Client: What surface of the target does this antibody Fv cover?

Consultant: A mostly helical face of a DUF3791 domain-containing protein from Parabacteroides, where hydrophobic side chains lie among many acidic ones. All structures and outcomes here come from computed models of the complex, with nothing measured.

Client: Here are the sequences, numbered sequentially along each chain rather than by an antibody scheme.

Target: MTLEEKKMEFVVFCIENVAEQLNELPENIYSRLNNLGLIDDLLFDCYEVLHTQSKQHITEDIILALKNREKGEISQ

Starting design: VH: QVQLVQSGAEVKKPGASVKVSCKAFGYDFTLDIMHWVRQAPGQGLEWVGWIFDFARETRYAQKFQGRVTMTRDTSISTAYMELSRLRSDDTAVYYCARKVFSKGRNRYSWGQGTMVTVSS VL: DIQMTQSPSSVSASVGDRVTIACQASQYVSNRLNWYQQRPGKAPQLLIYKASNLQSGVPSRFSGSGSGTDFTLTINSLQPEDFATYYCQQGFELPLTFGGGTKLEIK

Co-folded model of the target and the binder:
């Protein structure tokens, strides 16, 4: 498997786990993350450091990031 | 707007250590990456490493392993890079650069650079 | 590590010229290629991210193209403020690596 394929597999893994934990459709989770710029720049591009984390840890951190960013708080 | 302000120039002898600071002004947000990049006089850019709070992870380029430590104090929005056992070829301008995870926003902010001179 | 090769190392051009700078990666980097501009005595600034996307505030005379291993930065109608050194940088794989730079001098 190429590195690009591993990165994409990780992105799908994260979306599916967040969707399962929040009891939401994966396409809704994708849309919410993508609207915040967290798909390509976070999940894909930071694969090498993120994929070594536990399923529960990464899932919970993504959920927290969604909640914080959707409240309208934006780091500048 | 985020501005990055680095500590002042340093002159060091070989074998000493240096700790460069990089303070972020503006919003305090921990979902970002702080990169450190250096540039020797008349030379190109070289990635030193990063600190990434979301992942609780630091990563260093291999040539700096064992000599560099990157930390962050989120309470004062300041990142640090410490380089030990300095050699003359560590003479460079050291930049911090912050990547912000945002769609349609300024994706990188750079500090002004800190000149570190290592002379015997 | 992925080696980034820029060419040319320097170029002299006149205001109004079209300038093209090439960047080649030693391995596949998808579209994860950034371009930076560095004016003398200043920190680098992002011009182009993900090969072809202009950073906010960058003039439309700058454009980027390419994917995989071969990338190009183009400046249409060169202006006096474009006198600088340009660097490419891959963001696909750690460690992040930069090209050697291209110094653009105005005739």
């Amino acid at each position: 498997m190429t590195l690009e394929e591993k990165k994409m597999e990780f992105v799908v893994f994260c979306i599916e786990n967040v969707a399962e934990q929040l009891n939401e459709l994966p396409e809704n989770i994708y849309s919410r993350l993508n609207n915040l710029g967290l798909i390509d720049d976070l999940l894909f591009d930071c694969y090498e450091v993120l994929h070594t984390q536990s399923k529960q840890h990464i899932t919970e951190d993504i959920i927290l990031a969604l909640k914080n960013r959707e409240k309208g708080e934006i780091s500048q | 707007q985020v501005q990055l302000v680095q500590s002042g120039a340093e002159v060091k002898k070989p074998g000493a250590s240096v700790k460069v600071s990089c303070k972020a002004f503006g919003y305090d947000f921990t979902l970002d990456i702080m990169h450190w990049v250096r540039q020797a006089p008349g030379q190109g850019l070289e990635w030193v490493g990063w600190i990434f709070d979301f992942a609780r992870e630091t990563r260093y380029a291999q040539k700096f392993q064992g000599r560099v430590t990157m930390t962050r104090d989120t309470s004062i929005s300041t990142a640090y890079m410490e380089l030990s056992r300095l050699r003359s070829d560590d003479t460079a301008v050291y930049y911090c650069a912050r990547k912000v995870f945002s769609k349609g926003r300024n994706r990188y902010s750079w500090g002004q650079g800190t000149m570190v001179t290592v002379s015997s | 590590d992925i080696q980034m090769t820029q060419s040319p190392s320097s170029v002299s051009a006149s205001v109004g010229d079209r300038v093209t700078i090439a960047c080649q990666a030693s391995q596949y980097v998808s579209n994860r290629l950034n371009w930076y501009q560095q004016r003398p005595g200043k920190a680098p600034q992002l011009l182009i991210y993900k090969a072809s996307n202009l950073q906010s505030g960058v003039p439309s005379r700058f454009s980027g193209s390419g994917s995989g291993t071969d990338f190009t930065l183009t400046i249409n109608s060169l202006q006096p403020e474009d006198f600088a050194t340009y660097y490419c940088q891959q963001g696909f794989e750690l460690p992040l690596t930069f090209g050697g730079g291209t110094k653009l001098e105005i005739k």

The first candidate pairs VH R107K with VL R32D. What happens?

Consultant: Predicted affinity falls. VL R32, in CDR-L1, forms salt bridges with target D40 and D45 and rests against target F44. Aspartate loses all this and puts a negative charge beside D45, while VL K50 shifts from target D40 and D41 to D45. In CDR-H3, VH K107 gains a salt bridge to target D41, apparently too little to compensate. The starting sequence remains the working design.

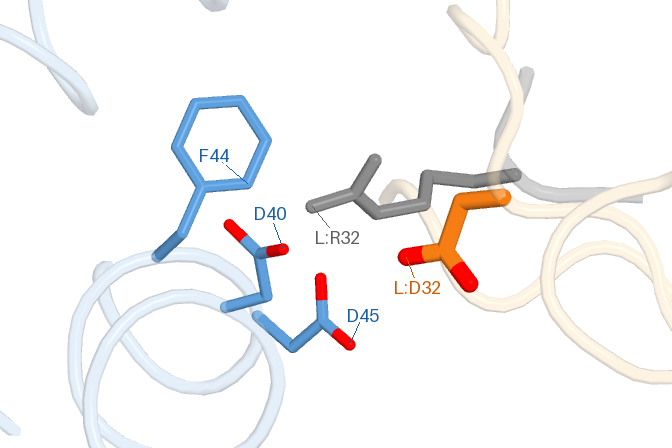
VL R32D near target D40, F44 and D45, with the old side chain gray, the new one orange and target residues blue. Here and below, any dashes link polar atoms that lie close in one sampled model; the text follows the consensus of the predictions, so the two can differ.

Client: What about VL E93S, in CDR-L3?

Consultant: Predicted binding is essentially unchanged, so the mutation is not kept. Glutamate lies against target L3, whereas serine only grazes target L3 and E48. VH L31 picks up contact with target R69, which may offset that loss.

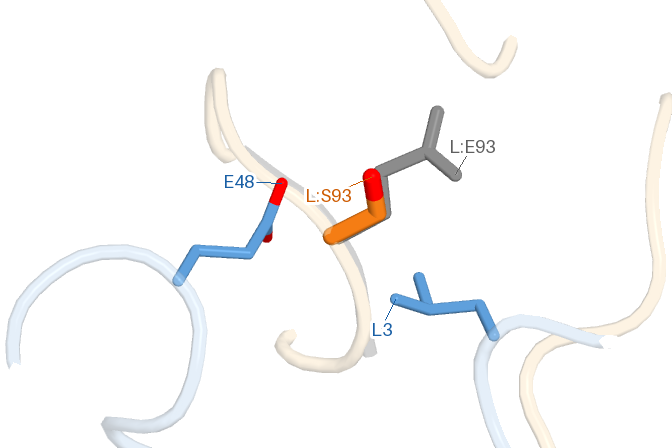
VL E93S beside target L3 and E48.

Client: And VH Y27L together with VL R32D?

Consultant: The calculation disfavors the pair. VH L27, in CDR-H1, gains contact with target I74, but VL D32 makes no lasting contact, and VL K50 again trades target D40 and D41 for D45. Neither candidate isolates R32D, though both suggest that this acidic patch prefers a positive partner.

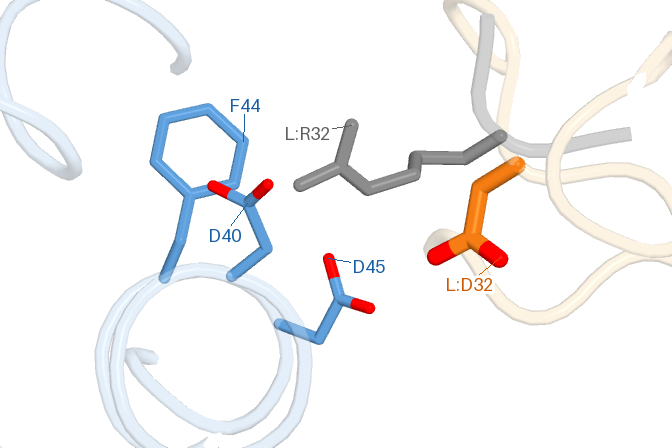
VL R32D facing target D40, F44 and D45.

Client: How does VH K103Q with VL E93Y fare?

Consultant: It is predicted to diminish binding. At VH 103, in CDR-H3, either side chain only brushes target N35, L36 and G37, and VL Y93 keeps the contact with target L3. VL L94 stops resting against target E48, but CDR-H1 gains contacts, including a salt bridge from VH D28 to target R69. These mixed changes don't explain the decline.

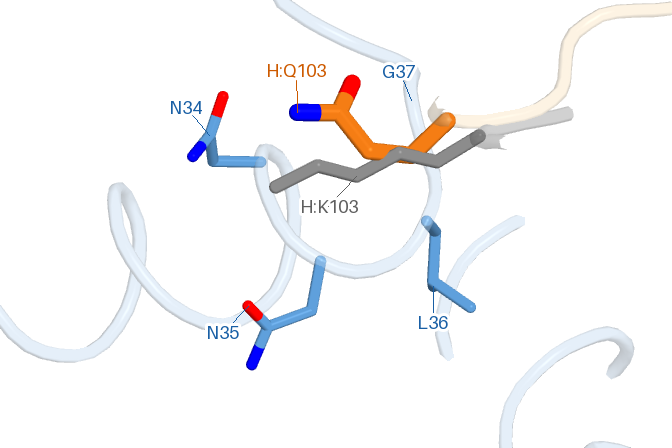
VH K103Q near target N34, N35, L36 and G37.

Client: What does VL S30L do?

Consultant: Predicted affinity rises. This CDR-L1 serine hardly reaches target E4, while leucine settles against target F44. Covering an aromatic ring with a hydrophobic side chain plausibly outweighs the loss of packing between VL Y28 and target E4. The mutation joins the working design.

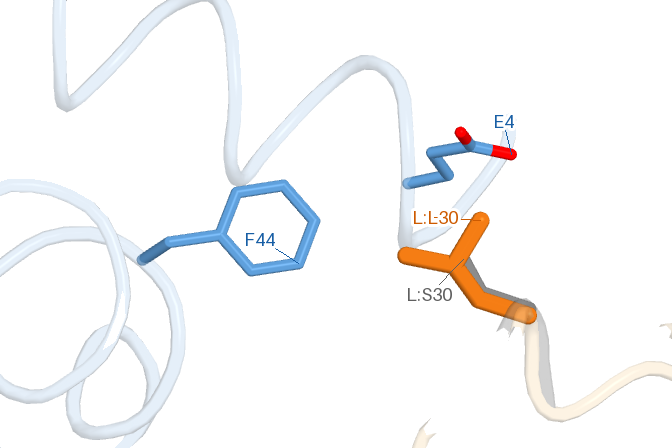
VL S30L with target E4 and F44.

Client: And VL L30Y at that same position?

Consultant: It is strongly disfavored by the calculation. Tyrosine lies against target E4 instead of F44, and VL F92 loses its contacts with both. The larger ring probably fits poorly and disturbs its neighbor, so the working design keeps leucine.

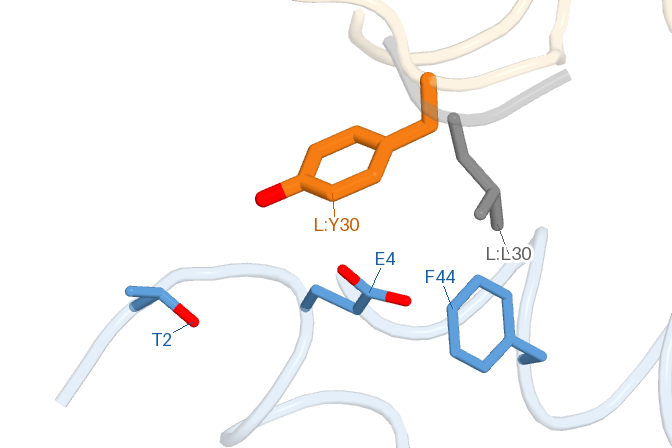
VL L30Y among target T2, E4 and F44.

Client: Suppose VL L30Y comes with VH V100K?

Consultant: Predicted affinity falls sharply. VH 100, in CDR-H3, has no stable target contact as valine or lysine. The tyrosine now hydrogen-bonds to target E4, yet VL 30 and VL F92 again both lose target F44. A hydrogen bond seems a poor exchange for that hydrophobic cluster.

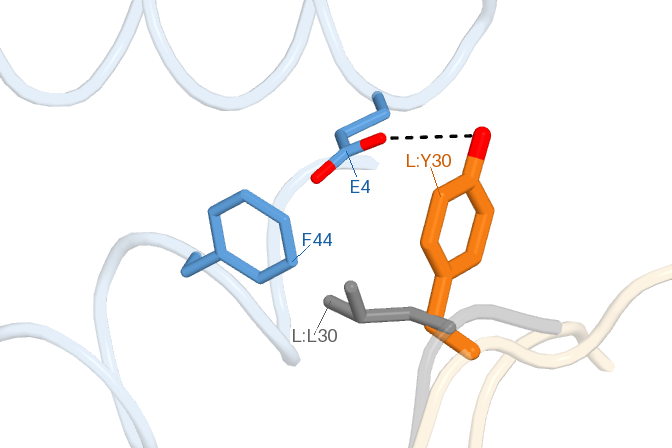
VL L30Y next to target E4 and F44.

Client: What comes of VH D32S, in CDR-H1?

Consultant: The calculation shows no real preference. Neither side chain engages the target consistently, so removing this charge appears to matter little. The working design stays as it is.

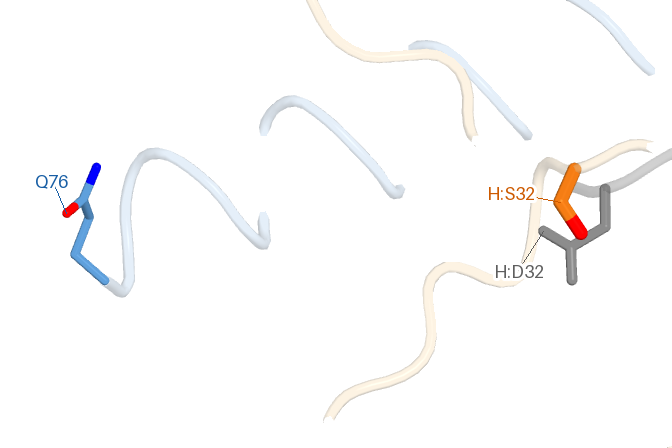
VH D32S shown with target Q76.

Client: How about VH D28T plus VH V100S?

Consultant: Together they are predicted to diminish binding. Neither position holds a lasting target contact before or after, so the contacts offer no explanation. An effect on the shape of CDR-H1 or CDR-H3 is possible, but only a guess.

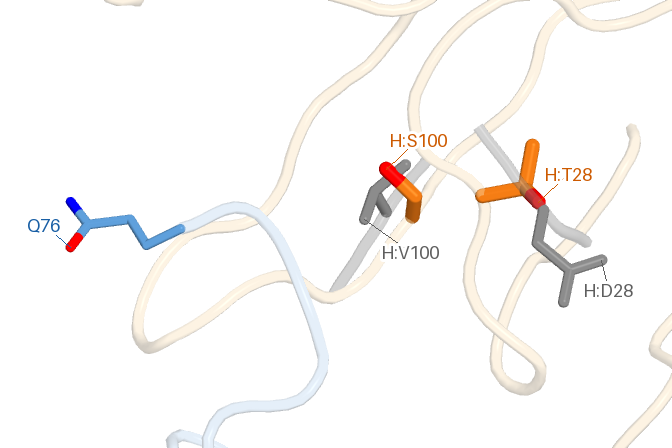
VH D28T and VH V100S shown with target Q76.

Client: What is the effect of VH S102G?

Consultant: Predicted affinity holds about level. This CDR-H3 serine skims target L36 and R69, and glycine does likewise while also brushing target D41. Such marginal contacts suggest little to gain or lose, and serine stays.

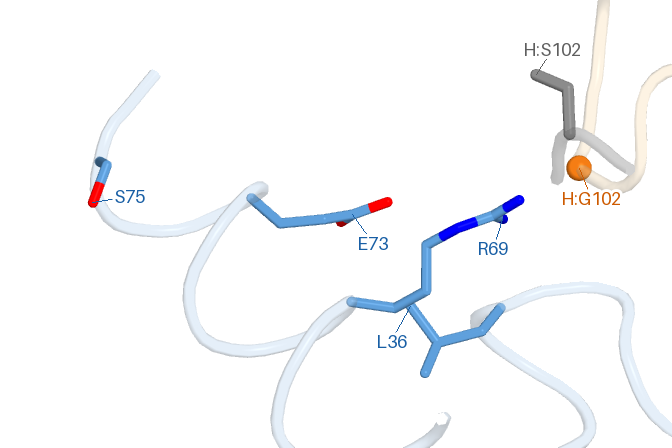
VH S102G near target L36, R69, E73 and S75.

Client: And VH N106P, in the same loop?

Consultant: It is neither favored nor disfavored by the calculation. Proline gives up a faint contact with target D41, while VH W50 gains one with target C46. The loop seems to tolerate the stiffer residue, but it is not carried forward.

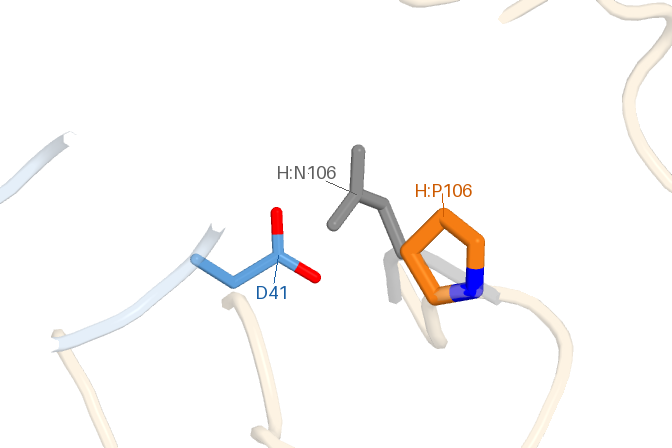
VH N106P beside target D41.

Client: What happens with VH S102T and VL L94V?

Consultant: Predicted affinity drops. Threonine remains on the fringe, near target L36, G37 and R69. In CDR-L3, valine preserves both the packing against target E48 and the backbone hydrogen bond to it. With contacts so similar, neither the cause nor the mutation responsible is clear.

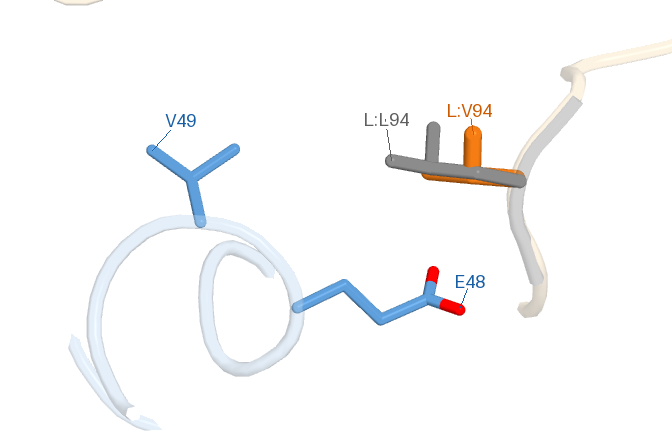
VL L94V with target E48 and V49.

Client: What about VH F29D combined with VH K99R?

Consultant: This candidate is predicted to boost binding. In the working design, VH F29 of CDR-H1 has no persistent target contact, whereas aspartate forms a salt bridge with target R69. In CDR-H3, VH K99 only grazes target D41 and D45, while the longer arginine hydrogen-bonds to the D41 backbone. VH F101 also moves from target L42 to G37 and L38, and VH L31 takes up L42. Either new polar link could contribute, and both mutations enter the working design.

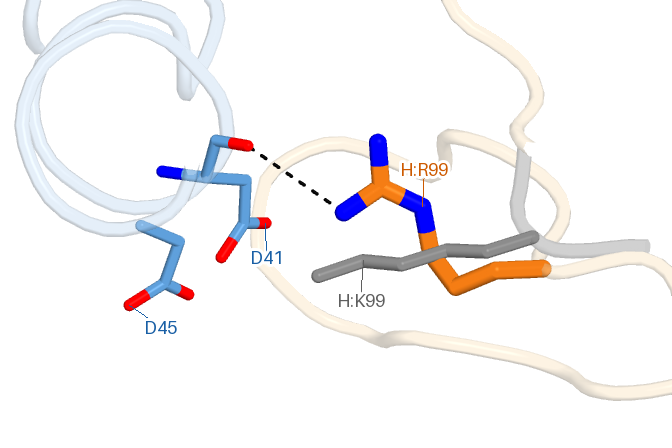
VH K99R near target D41 and D45.

Client: How does VL F92K turn out?

Consultant: It is predicted to diminish binding greatly. This CDR-L3 phenylalanine nestles among target L3, E4, K7 and F44, with a backbone hydrogen bond to K7. Lysine retains only a glancing contact with K7, itself positive. Even on an acidic target, this spot appears to need hydrophobic bulk.

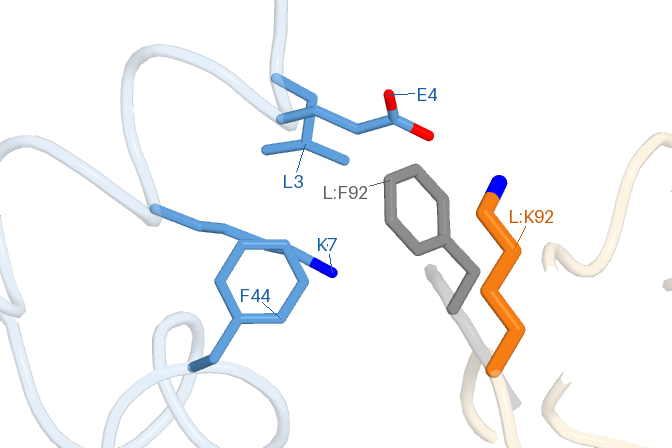
VL F92K among target L3, E4, K7 and F44.

Client: And VH A55S with VH R99K?

Consultant: The calculation disfavors them. In CDR-H2, VH A55 has a backbone hydrogen bond to target Q53 that disappears with serine. Restoring lysine at VH 99 removes the bond to the target D41 backbone, and VH R56 loses its salt bridge with target D61. The result fits a useful role for VH R99 without isolating it.

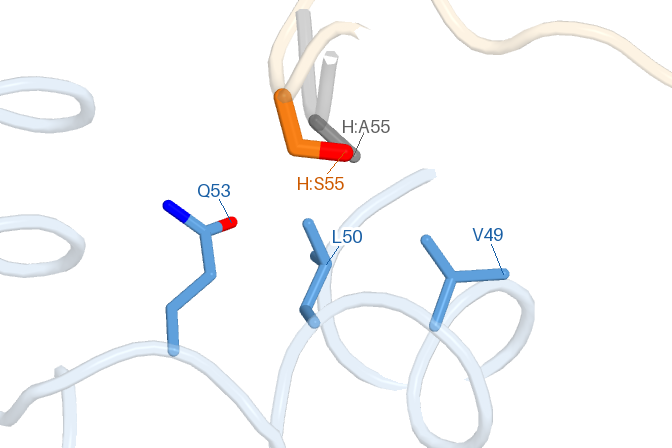
VH A55S beside target V49, L50 and Q53.

Client: What does VL Y28K do, in CDR-L1?

Consultant: Predicted affinity scarcely moves. Tyrosine's hydrogen bond to target E4 goes, and lysine forms no lasting salt bridge despite the opposite charges. VL L30 gains contact with E4, perhaps compensating. Tyrosine is retained.

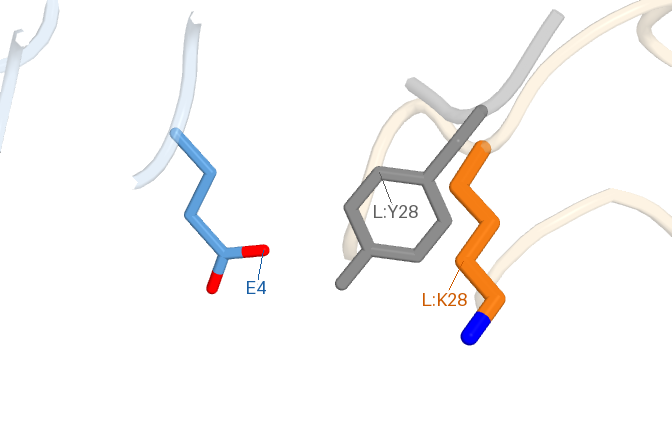
VL Y28K near target E4.

Client: Which design comes out best overall?

Consultant: The one carrying VL S30L, VH F29D and VH K99R. The calculation favors it by a wide margin over the start, and its interface is modelled with confidence.

Final design: VH: QVQLVQSGAEVKKPGASVKVSCKAFGYDDTLDIMHWVRQAPGQGLEWVGWIFDFARETRYAQKFQGRVTMTRDTSISTAYMELSRLRSDDTAVYYCARRVFSKGRNRYSWGQGTMVTVSS VL: DIQMTQSPSSVSASVGDRVTIACQASQYVLNRLNWYQQRPGKAPQLLIYKASNLQSGVPSRFSGSGSGTDFTLTINSLQPEDFATYYCQQGFELPLTFGGGTKLEIK

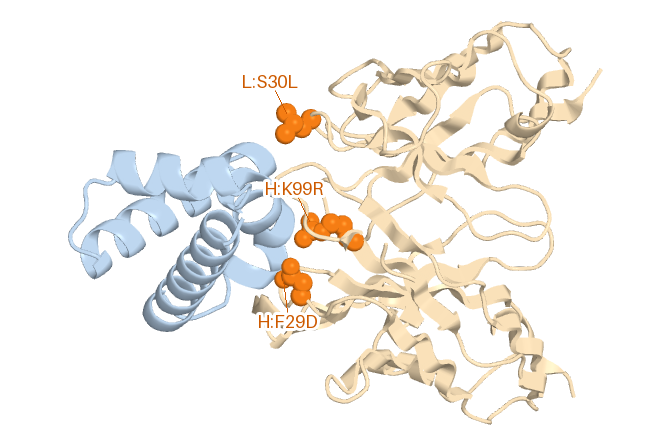
The whole final complex, with the target pale blue, the binder pale orange, and VL S30L, VH F29D and VH K99R as orange spheres.

Client: So what does this target want from a binder?

Consultant: The predictions favor well-fitted hydrophobic groups bordered by matching charges. Around target F44, they favor leucine at VL 30, the only gain traced to a single mutation, and phenylalanine at VL 92. The aromatic VH W50, F52 and F54 cover the target patch of L42, C46, V49 and L50, and VH F101 lies over target G37 and L38, though no candidate tests those positions.

For target D40, D41 and D45, the models favor basic partners: VL R32, VL K50 and VH R99. Target R69 takes an acidic partner in VH D29, whose benefit is seen only together with VH R99. Salt bridges from VH R56 and K103 to target D61 and E73, and backbone hydrogen bonds from VH A55 and VL L94 to target Q53 and E48, add to the modelled interface.

The predictions argue most strongly against tyrosine at VL 30 and lysine at VL 92, and, from paired mutations, against aspartate at VL 32. They favor charge where it meets a specific partner and leaves the packing around target F44 intact.